Client: Which surface does this minibinder cover? The target is an HPt (histidine-containing phosphotransfer) domain-containing protein from Sphingomonadales, and the binder has 88 residues.

Target sequence: MSYEAGNLDMALTAVVGDDPLLIHDLRRAFLESADRQIDMASRARDEAAWKQALWRLRGLSGSFGILPMIALAEEAEQARPGDAKMLKRLRAVLDELAAG

Starting binder: PNIFSRMLIFMAYLQEDIGDETYIKFSKSLIKLVKRKIKESKEALKTQKLSEEERKEVEERVKDMKEFIRDLKKLLKKAEKELAKEKQ

Consultant: It covers a mostly helical surface, where the target's hydrophobic V15, V16, L26, F30, L60 and F64 adjoin the polar S33, R36, Q37 and R56. The binder's first helix supplies most of the contacts, with help from the second. All the structures here are computed rather than measured, as is every verdict on whether a change helps, harms or preserves binding. Each mutant is built on the running best and compared with it.

Client: What does F4I do?

Consultant: It reduces predicted binding. In the starting design, F4 on the first helix rests against the target's V15. The smaller, branched isoleucine may cover that valine less well, but the mutant cannot be placed reliably on the target, so its contacts are unknown.

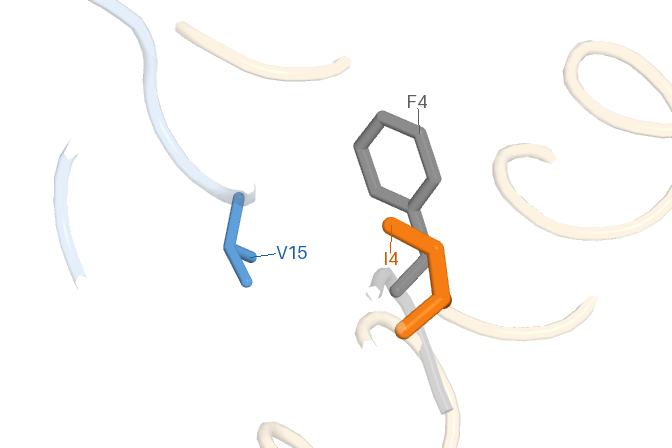
F4I beside the target's V15, with the old side chain in gray, the new one in orange and target residues in blue. The close-ups each come from a single predicted structure, whose polar contacts are dashed; the text counts only contacts that most of the models share.

Client: And L30P, in the second helix?

Consultant: This mutant ranks lower. The binder's L30 only grazes the target's V15, V16 and L22, and with proline no dependable binding arrangement emerges. Proline lacks the backbone hydrogen that a helix uses for hydrogen bonding, so it may disturb the helix itself.

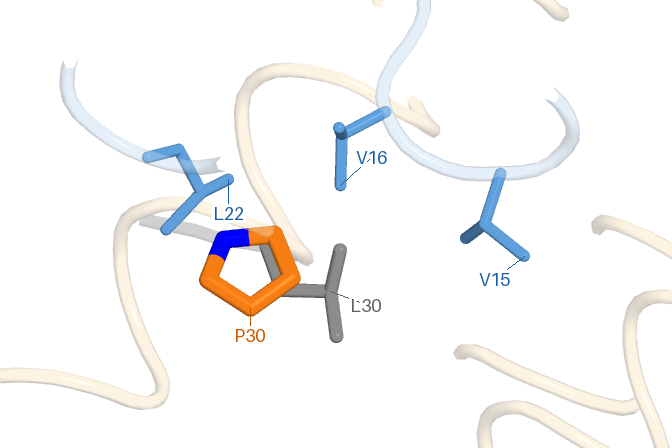
L30P laid onto the earlier design's pose, near the target's V15, V16 and L22.

Client: How does F10V fare?

Consultant: Predicted binding is greatly reduced. F10 reaches from the first helix into a hydrophobic cluster formed by the target's L26, F30, L60 and F64. Valine is probably too short to fill that space, although the mutant's placement is too uncertain to show it.

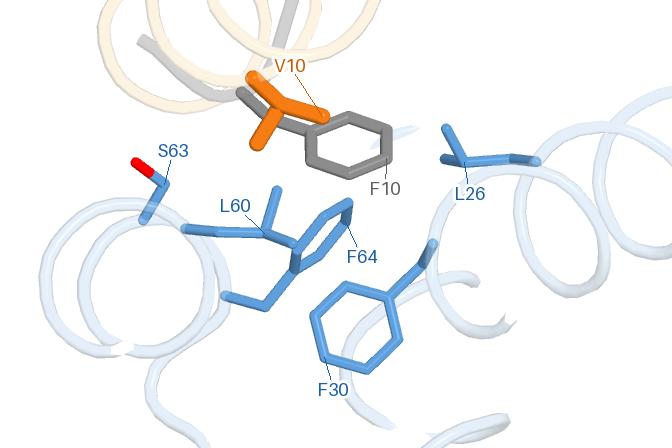
F10V among the target's L26, F30, L60, S63 and F64.

Client: What about S5A+F10I?

Consultant: The pair ranks below the starting design. The binder's S5 has no consistent target contact, whereas replacing F10 removes the ring from the hydrophobic cluster. That makes F10I the likelier cause, but the changes come together and the modelled complex is unreliable.

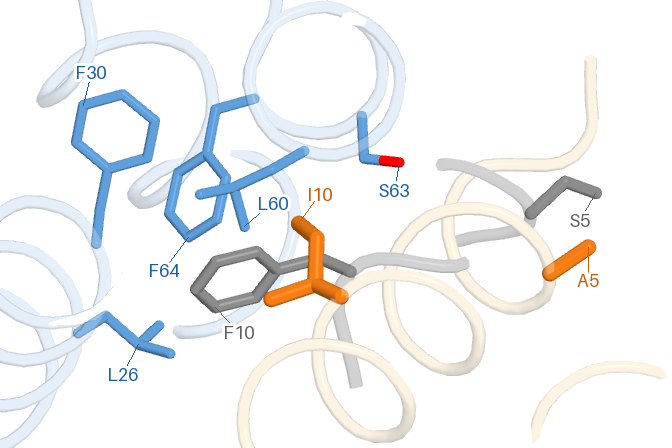
S5A+F10I, shown with the target's L26, F30, L60, S63 and F64.

Client: What happens with G19S?

Consultant: Predicted binding improves, and this mutant becomes the running best. Position 19 lies in the loop after the first helix, where neither glycine nor serine keeps contact with the target. Elsewhere, the binder's F26 now meets the target's L26, and its S29 meets the target's L22. Serine may restrict the loop and help position the second helix, though that is an inference.

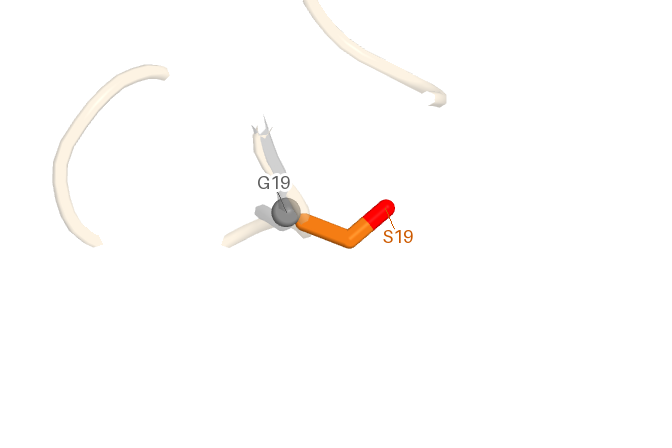
G19S, with no target residue close enough to draw.

Client: Where does L14M rank?

Consultant: Far below the running best. L14, on the first helix, lies against the target's small A29, and the methionine mutant has no trustworthy docked position. Both side chains are hydrophobic, so the branched shape of leucine may fit here better than a longer, more flexible chain.

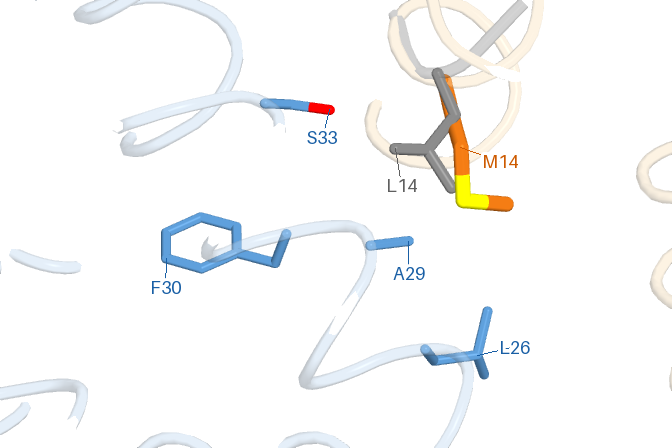
L14M near the target's L26, A29, F30 and S33.

Client: What is the effect of L33G?

Consultant: Predicted binding is reduced. L33 on the second helix touches the target's V16 and D19, while glycine holds no lasting contact. Besides removing that packing surface, glycine may make the helix less stable.

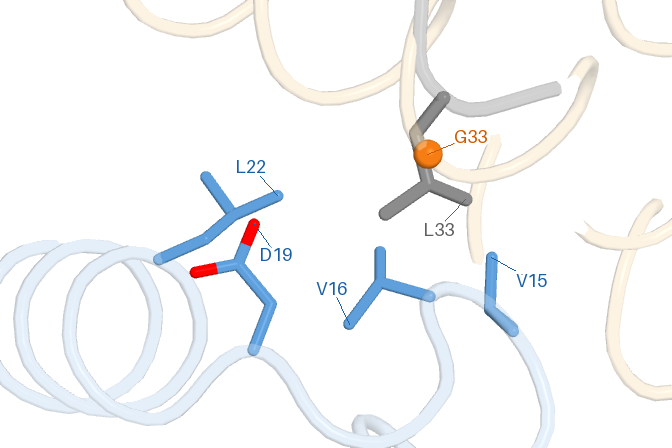
L33G beside the target's V15, V16, D19 and L22.

Client: And K37V, a turn further along?

Consultant: It ranks lower. In the running best, K37 just brushes the target's V15. Valine makes no consistent contact, and the binder sits differently on the target. Losing so light a contact does not readily explain the result.

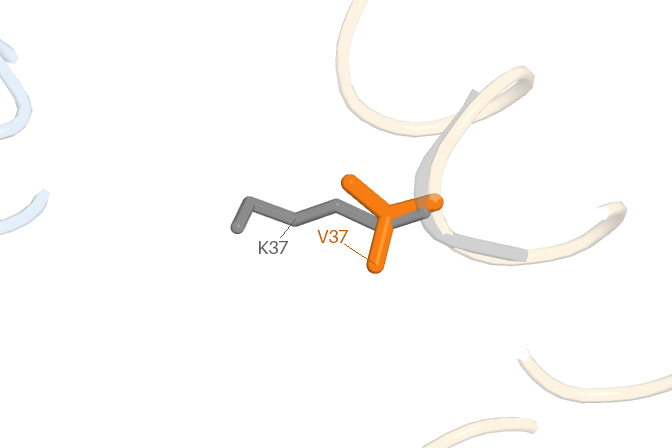
K37V with the old binder laid onto the new pose and no target residue near enough to draw.

Client: How does F26I compare?

Consultant: Predicted binding is greatly improved, so F26I joins G19S in the running best. On the second helix, isoleucine touches the target's D25 and L26, just as phenylalanine does. The differences lie nearby: the binder's I18 gains contact with the target's A29 and E32, and its K25 forms a salt bridge to the target's D25, while its S29 leaves the target's L22. The smaller side chain may let neighbouring residues settle closer.

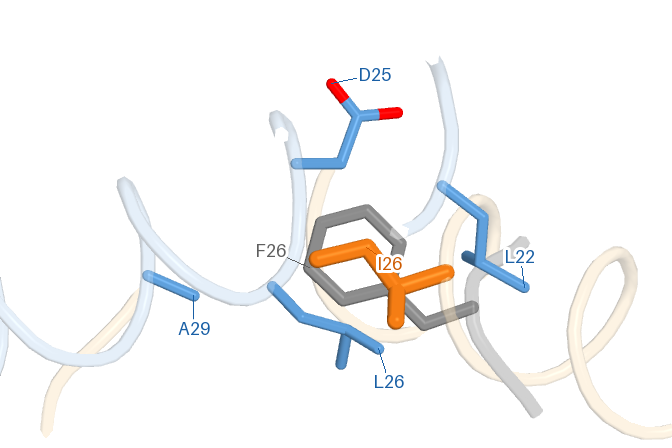
F26I with the target's L22, D25, L26 and A29.

Client: What does F4Y do?

Consultant: It leaves predicted binding essentially unchanged and is not carried forward. Tyrosine rests on the target's V15 as phenylalanine does. Taken with F4I, this suggests that an aromatic ring suits the position and that an added hydroxyl matters little.

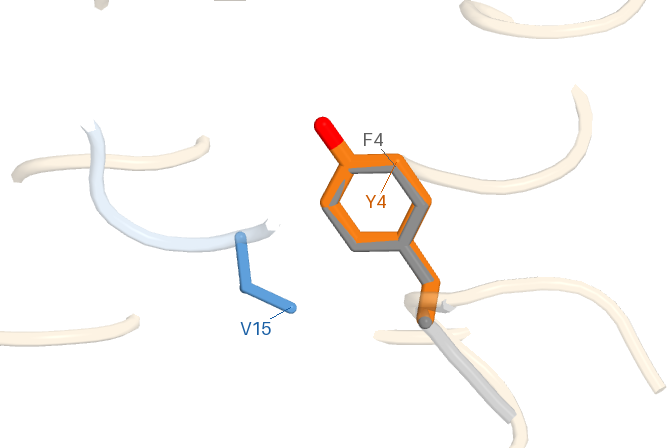
F4Y next to the target's V15.

Client: What comes of Y13D+K37Q?

Consultant: The mutant ranks far lower. Y13 on the first helix lies across the target's R56, G59 and L60, whereas aspartate only skims G59, L60 and S63. At binder position 37, glutamine trades lysine's contact with the target's V16 for a hydrogen bond to the backbone of V15. Losing the broad tyrosine ring is a plausible cause, but neither change is tested alone.

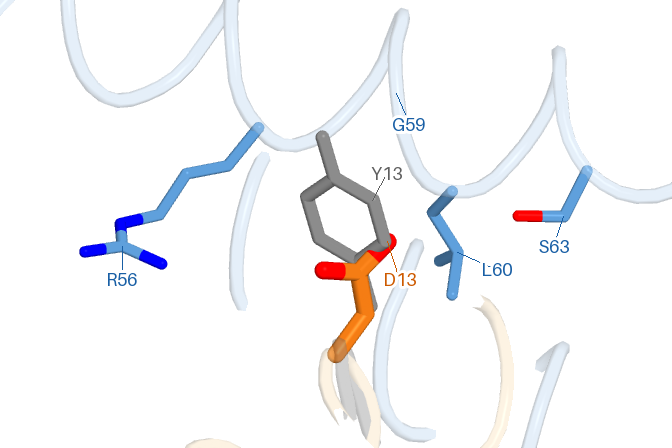
Y13D by the target's R56, G59, L60 and S63.

Client: And R6H+F10I?

Consultant: Predicted binding drops. The binder's R6 lightly touches the target's S63 and F64, while histidine sits against S63 and hydrogen bonds to its backbone. Isoleucine at position 10 contacts the target's S63 and F64 but loses F30 and L60. The binder's M7 and L33 also lose the target's F64 and D19, respectively. Poorer filling of the hydrophobic cluster would agree with the earlier changes at position 10, although F10I again has a partner.

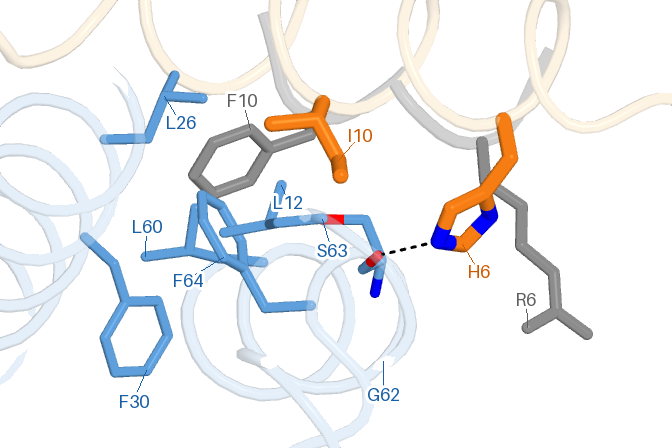
R6H+F10I amid target residues including F30, L60, S63 and F64.

Client: How about R70K, in the third helix?

Consultant: It ranks about the same, so the running best stands. Neither arginine nor lysine has a regular partner on the target here, and the positive charge is preserved.

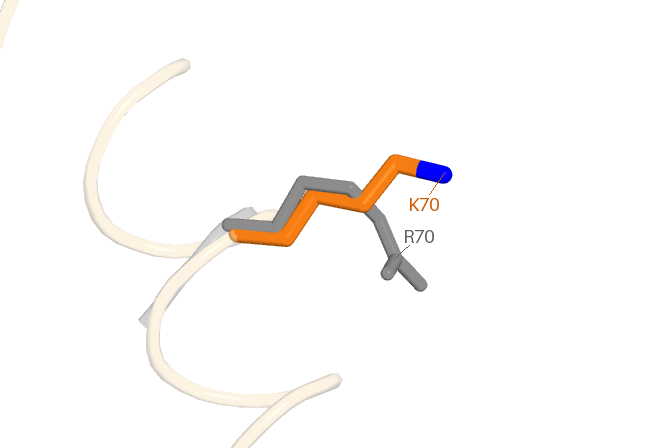
R70K, with no target residue within drawing range.

Client: What happens with R6V+D17N?

Consultant: Predicted binding falls sharply. The binder's D17 forms salt bridges with the target's R36 and R56 and hydrogen bonds with S33 and Q37. Neutral asparagine stays against S33 and R36 and keeps the bond to Q37, but the salt bridges disappear. The binder's Y13 and E16 also lose their packing against the target's R56, and its I18 leaves the target's E32. Valine at position 6 rests on the target's S63, which arginine only grazes. The missing negative charge probably matters, though its effect cannot be separated from that of R6V.

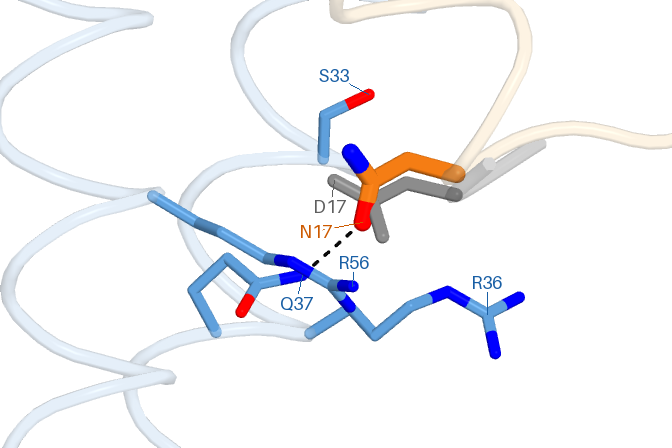
D17N with the target's S33, R36, Q37 and R56.

Client: Where does I3P+I9T rank?

Consultant: Higher, and both changes enter the running best. Proline at position 3 keeps isoleucine's contacts with the target's A14 and V15 and adds A11. Threonine at position 9 sits more fully against the target's S63. The binder's M7, F10 and K37 gain the target's L26, S63 and V15, respectively, while M7 loses F64 and L33 loses D19. Proline is generally easier to accommodate at the start of a helix, which may explain the contrast with L30P, but neither change can take the credit alone.

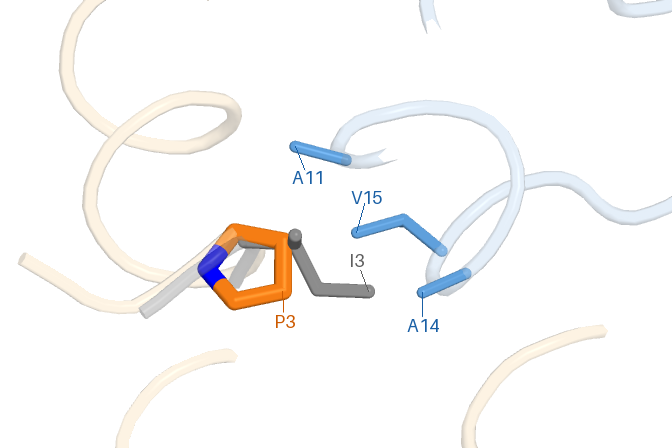
I3P beside the target's A11, A14 and V15.

Client: What does F10E do?

Consultant: It greatly reduces predicted binding. Glutamate touches the target's L12 and hydrogen bonds to S63, but gives up the ring's contacts with L26, F30, L60 and F64. The binder's R6 rearranges its contacts, and its M7 and T9 lose the target's L26 and S63, respectively. A hydrogen bond seems poor compensation for withdrawing a large hydrophobic group from the cluster.

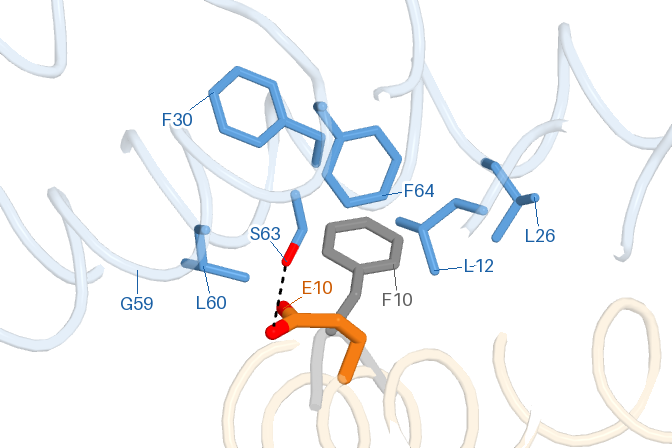
F10E among target residues including L12, L26, F30, L60, S63 and F64.

Client: And R6N?

Consultant: This mutant ranks lower. In the running best, R6 forms a salt bridge with the target's D9, lies against L12 and hydrogen bonds to the backbone of S63. Asparagine makes only glancing contact with S63, and other binder residues both gain and lose contacts. Arginine's length and charge appear useful in this arrangement.

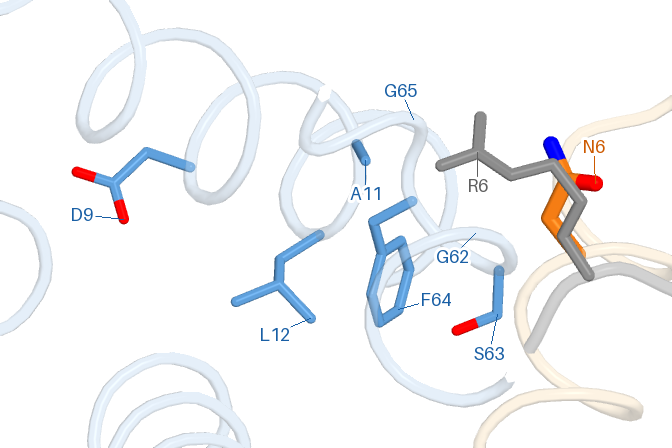
R6N near target residues including D9, L12 and S63.

Client: Which design is best overall?

Consultant: The one carrying I3P+I9T+G19S+F26I. It ranks far above the start and has a confidently predicted interface, though whether it really binds is unknown.

Final binder: PNPFSRMLTFMAYLQEDISDETYIKISKSLIKLVKRKIKESKEALKTQKLSEEERKEVEERVKDMKEFIRDLKKLLKKAEKELAKEKQ

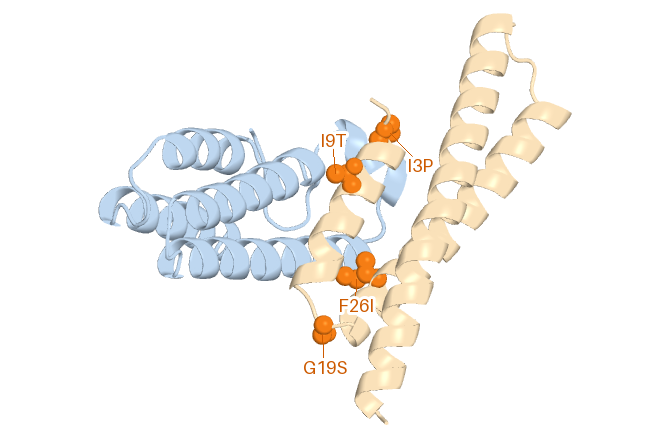
The whole final complex, with the target in pale blue, the binder in pale orange and side chains that differ from the start as orange spheres.

Client: So what does this target want from a binder?

Consultant: The predictions favor a first helix with well-fitted hydrophobic side chains: phenylalanine at position 10 for the cluster around the target's F30 and L60, leucine at 14 against the target's A29, and an aromatic ring at 4 over the target's V15. They also favor arginine at 6, within reach of the target's D9. Paired changes give less direct support to tyrosine at 13, aspartate at 17 facing the target's R36 and R56, and proline at 3 together with threonine at 9.

Beyond that helix, they favor serine at loop position 19, isoleucine over phenylalanine at 26, leucine at 33 against the target's V16, and lysine over valine at 37. They argue against smaller or charged side chains at 10, methionine at 14, and the helix-weakening proline at 30 or glycine at 33.